Designing a minibinder against a flavin reductase family protein

We start with a helical minibinder of 66 residues, sitting against the strands of a flavin reductase family protein from Actinomycetes. Every structure and every change in binding here is a computed prediction, and none has been measured.

Here is the target: MTQALQRAAITGDDFRYAFRAHPAGVAIVTADDGSGPVAMTVSSVASVSMDPPTLVFSASALSSSTPTITRVDTLVVHLLSAQDVELAKLCAQSGSERFGPLVDWRRLPTGEPYYPDAHWLRGKVTQHVAVNGATLLIVEALEGKPRSEGPRSEPTPLVYHSRKWHTLGERSVMPERVSPFCLVYGRDE

And here is the starting design: SDEADEAYDKLAPYLFPDERKFVQEALEQLRGAPRSREIFIAVATVILNQMGRPVTVEELQAIADS

The two are predicted to dock like this:
């Protein structure tokens, strides 16, 4: 019997391999349930809506920060740009001093730890969704870094790709391509 | 019917069986909640990205609205 050329179930390893070249944006979540501050790097952040401003992120069961993050009522989400690459590296490194004396971190008046130089948003956790060995947290943003304290020019993106940290700029702008018909047939006429 | 369930029904034909399982688990936890449709679409987006399907909220929204 001939099986049609249709998509079959892909293995987890094949799936992971296919996505090794897919770039991911970078965020950091900080929280403190009273037992000390934690920080966790996340790459699965989605916007729910602008009114009220709401986002979703995923906390892996494998992270040592997840118990605190899933227990708190409020936390801080940091959407990183290229200027934040050293912070991103710090928070992605196992066993690092994320709240040490050489790190510029502070507490909000409400008690949450945060990194003041990043684009931070303080939010209230409104729901948890447990799926596939992770807890997804729905967060309503309550306040954030004032726009007047941000950089005057638009920050460049921070992207994690092929196990390396990248940014986008003029050198990474791809040229506009002419139509395939122009490149193959009839070009220069 | 719940607005999240309606969105799921539009998405389901595009999902593989294992994706459908996890998206349904999320649907059950969100059913009846305020803003269940908006939250479900964003949650489904995160789930599918974690499973390695690179989708956006806007793409899933467009399917749910079809």
């Amino acid at each position: 019997m001939t099986q049609a050329l249709q998509r079959a179930a892909i293995t987890g390893d094949d799936f992971r391999y296919a996505f090794r070249a897919h770039p991911a944006g970078v965020a950091i979540v900080t929280a403190d349930d009273g037992s000390g501050p934690v920080a966790m790097t996340v790459s699965s952040v989605a916007s729910v809506s602008m009114d009220p401003p709401t986002l979703v992120f995923s906390a892996s069961a494998l992270s040592s920060s997840t118990p605190t993050i899933t227990r708190v009522d409020t936390l801080v989400v940091h959407l990183l740009s290229a200027q934040d690459v050293e912070l991103a590296k710090l928070c992605a490194q196992s066993g690092s001093e994320r709240f040490g004396p050489l790190v510029d971190w502070r507490r909000l008046p409400t008690g949450e730890p945060y990194y003041p130089d990043a684009h931070w948003l303080r939010g209230k956790v409104t729901q948890h969704v447990a799926v596939n060995g992770a807890t997804l947290l729905i967060v309503e943003a309550l306040e954030g870094k004032p726009r007047s304290e941000g950089p005057r020019s638009e920050p460049t993106p921070l992207v994690y790709h092929s196990r390396k940290w990248h940014t986008l700029g003029e050198r990474s702008v791809m040229p506009e391509r002419v139509s395939p018909f122009c490149l193959v047939y009839g070009r220069d006429e | 019917s719940d607005e999240a369930d309606e969105a799921y029904d539009k998405l389901a034909p595009y999902l593989f069986p294992d994706e459908r399982k996890f998206v349904q688990e999320a649907l059950e936890q969100l059913r009846g909640a305020p803003r269940s449709r908006e939250i479900f679409i964003a949650v489904a987006t995160v789930i599918l990205n974690q499973m390695g399907r690179p989708v956006t909220v806007e793409e899933l929204q467009a399917i749910a609205d079809s």

The binder's third helix makes most of the contact, laying Ile39, Ala42, Val43, Val46 and Ile47 across the target's hydrophobic Val48, Val56, Val131, Leu136 and Ile138. Alongside, the second helix follows the target from Val129 to Asn132. From the binder's loops, Arg35 hydrogen-bonds to target Ser49 and Thr54, and Pro54 meets target Phe19 and His22. Each trial alters the working design, meaning the best so far, and is judged against it.

1. We begin with V57I. Val57, on the binder's fourth helix, rests against the target's Ala46. The predicted outcome is a large loss of affinity, so we keep valine. The variant cannot be placed on the target with confidence, which leaves no new contacts to inspect. Isoleucine is just one carbon larger, so perhaps there is little room here.

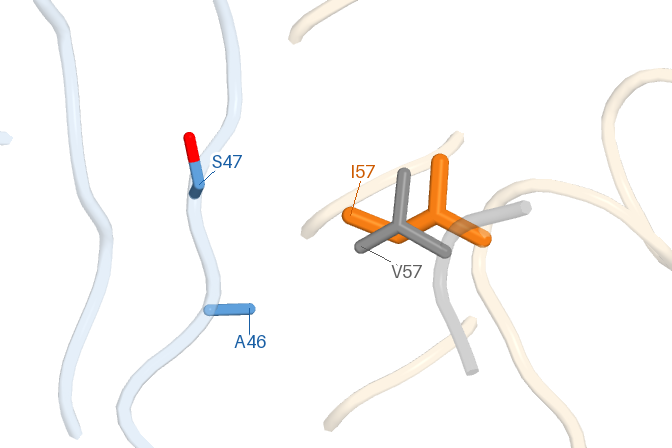
V57I beside target Ala46 and Ser47, with the old side chain gray, the new one orange and the target's residues blue. Dashes in these pictures mark polar contacts in a single prediction; the description keeps to bonds found in a majority of the models.

2. This trial combines Q29F and I47E. On the second helix, Gln29 lies against target Val129 and hydrogen-bonds to the backbone of Ala130; on the third, Ile47 touches target Val131. The variant is predicted to engage the target far less strongly than the working design, and we drop both changes. No reliable pose emerges. Phenylalanine cannot make that hydrogen bond, and glutamate brings charge to a hydrophobic contact, so either could be responsible.

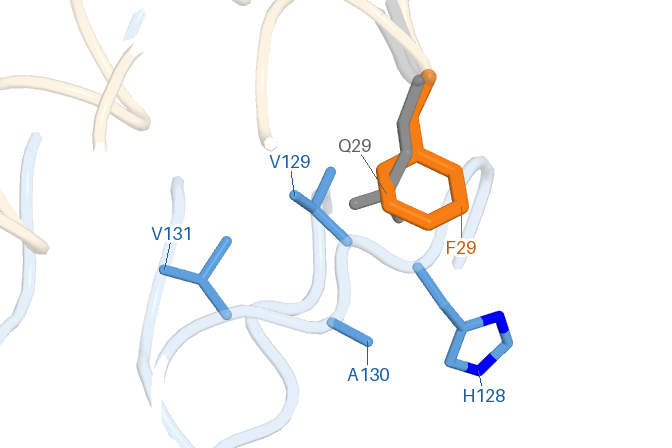
Q29F, laid onto the earlier pose, with target His128 through Val131.

3. Now take F16L with A42G. Phe16 sits in a binder loop without lasting target contact, while Ala42, on the third helix, presses on target Val48. Built into the working design, the pair greatly tightens predicted binding, and we carry both forward. Leu16 also makes no lasting contact, Gly42 only grazes target Ala46, Val48 and Val56, and binder Arg35 loses its hydrogen bond to target Ser49. These contacts do not explain the gain. Removing a methyl group might let the helix settle more comfortably, but we cannot credit either change alone.

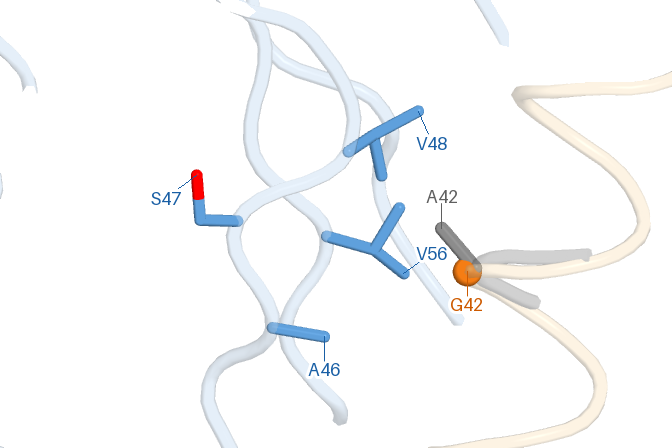
A42G with target Ala46, Ser47, Val48 and Val56.

4. L15I alters a binder loop residue that has no regular partner on the target. Carrying it, the modelled complex appears much less stable than that of the working design, so leucine stays. The variant has no dependable placement, and contacts offer no explanation. Moving the side chain's branch nearer the backbone may disturb the binder's own packing.

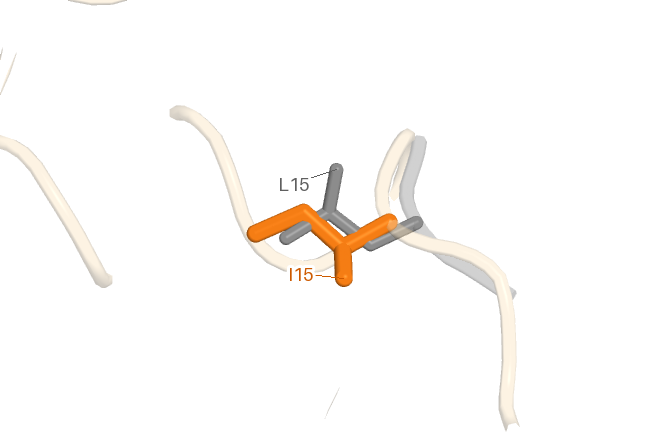
L15I, laid onto the earlier pose, with no target residue near enough to draw.

5. Next is Q29L, replacing the glutamine that touches target Val129 and bonds to the Ala130 backbone. The variant's affinity is estimated to be far lower than the working design's, and we set it aside. Where it would sit is uncertain. Both replacements tried here lack glutamine's amide, which suggests that the hydrogen bond matters more than added hydrophobic surface.

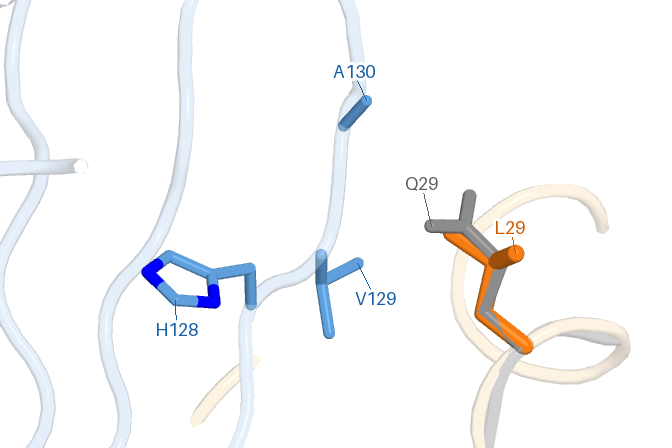
Q29L, laid onto the earlier pose, with target His128, Val129 and Ala130.

6. Consider I39L, on the third helix, where isoleucine leans on target Ile138. When this change is applied, binding is expected to weaken, so we retain Ile39. Leucine still reaches Ile138. Elsewhere, binder Gln29 gains a backbone hydrogen bond to target Gln127 and binder Arg35 regains target Ser49, but binder Glu38 comes away from target Val48. The extra hydrogen bonds apparently cannot make up for a less suitable shape.

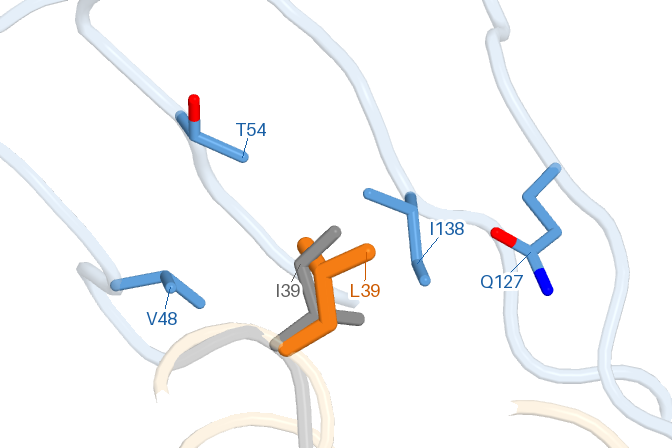
I39L with target Val48, Thr54, Gln127 and Ile138, the old binder laid onto the new pose.

7. L30F puts an aromatic ring on the second helix, where Leu30 meets target Val129. The prediction is a large drop in affinity, and the working design stands. We get no trustworthy arrangement of the two proteins. A plausible reading is that the broad, rigid ring does not fit the space leucine occupies.

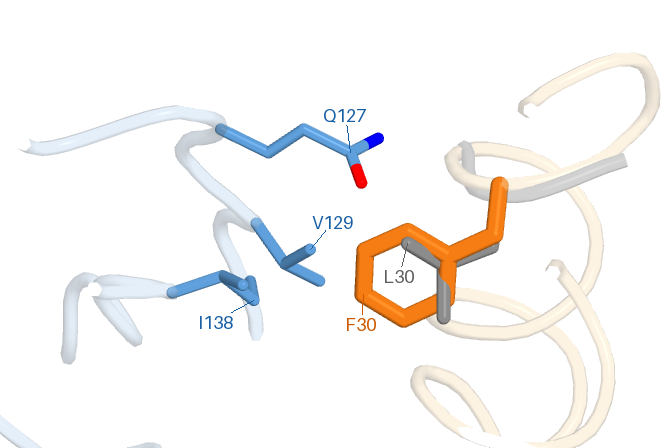
L30F, laid onto the earlier pose, with target Gln127, Val129 and Ile138.

8. We turn to Q50D, on the third helix. In the working design, Gln50 hydrogen-bonds to target Ser58. This variant is computed to engage the target more strongly, and it becomes our working design. Asp50 bonds to both Ser44 and Ser58 of the target, and binder Val46 now also nestles against Ser58. A short carboxylate seems well suited to accepting hydrogen bonds from two neighbouring hydroxyls.

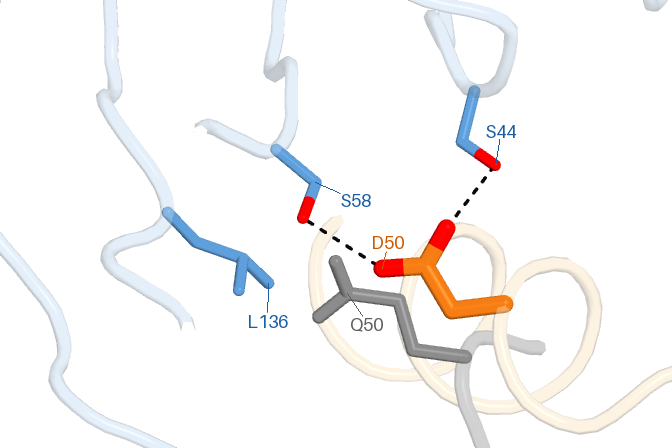
Q50D with target Ser44, Ser58 and Leu136.

9. L15I comes up again, now with Asp50 present and Leu15 still lacking a consistent target contact. Introduced into the working design, it sharply loosens predicted binding, and we leave it out. Ile15 finds no consistent contact either. The same outcome in two backgrounds points to an indirect role, perhaps in holding the loop's shape.

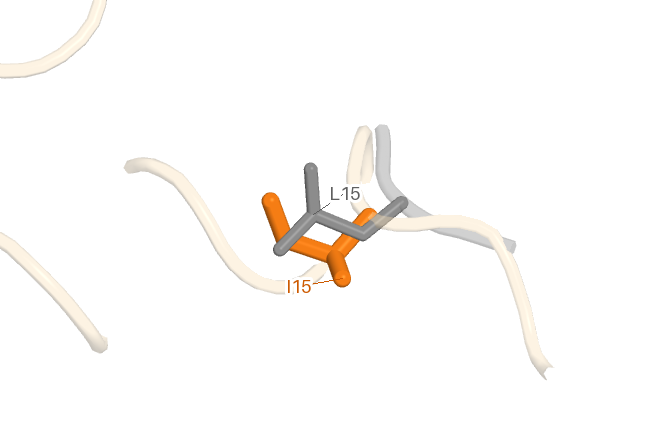
L15I, the old binder laid onto the new pose, with no target residue within drawing range.

10. L16E and R53D place acidic side chains at two binder loop positions, neither in sustained contact with the target. With both, the modelled complex looks far less stable than that of the working design, so neither is kept. The pose shifts: Glu16 remains without a partner, Asp53 brushes target Phe19, and binder Pro54 picks up target His22. Added negative charge, some of it beside a hydrophobic ring, may be the cost, though we cannot separate the two changes.

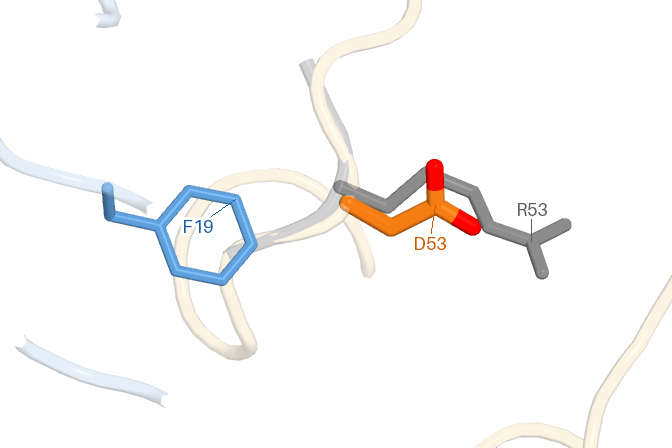
R53D with target Phe19, the old binder laid onto the new pose.

11. Now L16N acts alone on that loop leucine, which has no settled contact with the target. Its estimated affinity is close to the working design's, and we stay with leucine. Asn16 just skims target Tyr185. Since a small polar residue does about as well, this position probably does not need a hydrophobic side chain.

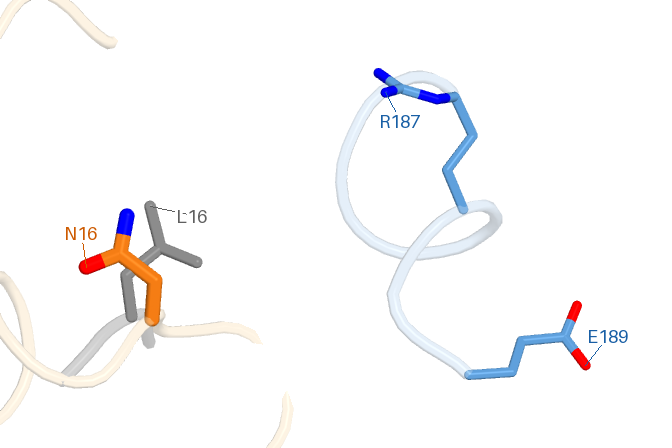
L16N with target Arg187 and Glu189.

12. V43I takes us to the middle of the third helix, where valine sits against target Val56, Leu136 and Ile138. With this change, the hold on the target is expected to weaken greatly, so valine remains. Ile43 keeps those partners and adds target Val129, while binder Pro54 gains target Phe19 and His22. The added contacts do not account for the loss; the extra carbon may crowd a site that valine already fills.

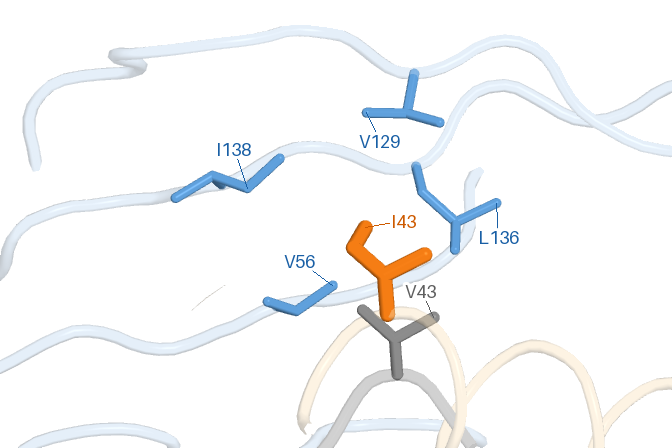
V43I with target Val56, Val129, Leu136 and Ile138.

13. Here F22N comes with I39Y. Phe22, on the second helix, covers target Val131 and Asn132, and binder Ile39 touches target Ile138. The predicted result is a steep loss of affinity, and we discard the pair. No convincing complex is found. Asparagine gives up hydrophobic surface, tyrosine adds bulk where even leucine was unfavourable, and either might be enough.

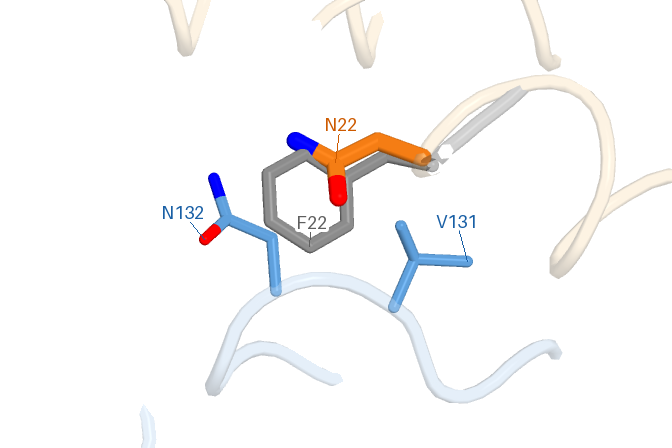
F22N, laid onto the earlier pose, with target Val131 and Asn132.

14. V43M offers a flexible side chain in place of the valine facing target Val56, Leu136 and Ile138. The variant is predicted to bind much less strongly than the working design, and we keep Val43. Its position on the target is unresolved. Both a branched and an unbranched larger residue have now fared poorly here, which suggests a limit on size.

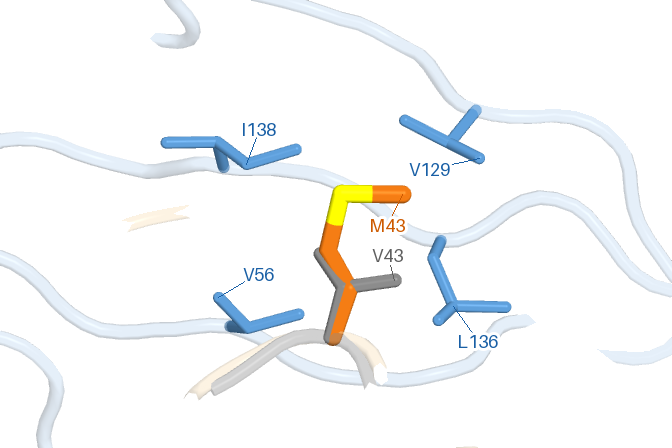
V43M, laid onto the earlier pose, with target Val56, Val129, Leu136 and Ile138.

15. A33K changes a binder loop alanine that lightly touches target Gln127. Engineered into the working design, it tightens predicted binding, and we adopt it. Lys33 likewise only brushes Gln127, but the pose shifts and binder Pro54 comes to rest on target His22. The local contact does not explain the gain, which may come from how the whole binder sits.

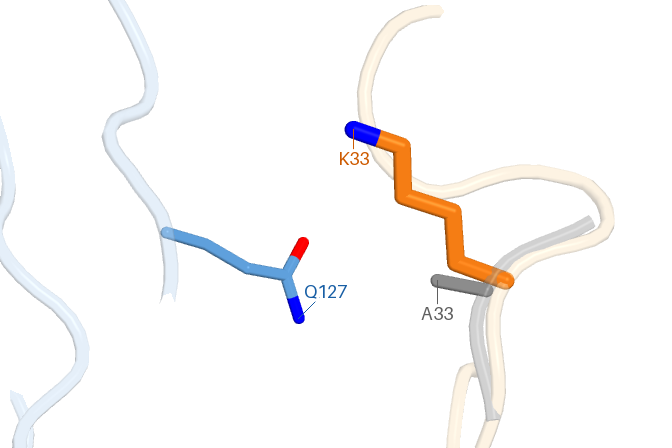
A33K with target Gln127, the old binder laid onto the new pose.

The best design overall therefore carries F16L, A33K, A42G and Q50D. It is predicted to bind far better than the start, and its interface is modelled with confidence.

Here is its sequence: SDEADEAYDKLAPYLLPDERKFVQEALEQLRGKPRSREIFIGVATVILNDMGRPVTVEELQAIADS

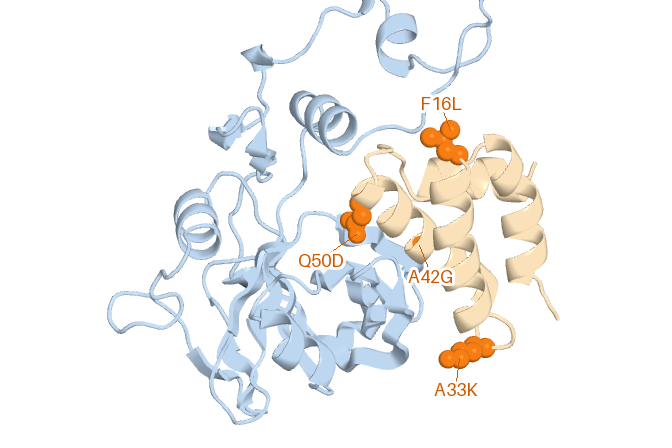
The whole final complex, with the target pale blue, the binder pale orange and side chains that differ from the start as orange spheres.

So what does this target want from a binder? The predictions favor a closely fitted hydrophobic face on the third helix, with Ile39, a compact Val43, Val46 and Ile47 covering the target's Val56, Val131, Leu136 and Ile138. Binder Phe22 and Leu30 extend that face over target Val131 and Val129. Around it, they favor polar groups with definite partners: glutamine at binder position 29 for the target's Ala130 backbone, and aspartate at 50 for its Ser44 and Ser58. They also favor lysine at binder position 33, and glycine at 42 together with replacement of Phe16, though those two changes are only seen as a pair.

The predictions argue against enlarging the binder's Leu30, Val43 or Val57, making Gln29 hydrophobic, or making positions 16 and 53 both acidic. Even exchanging leucine and isoleucine is costly in the modelled complex, whether on the interface at binder position 39 or off it at 15.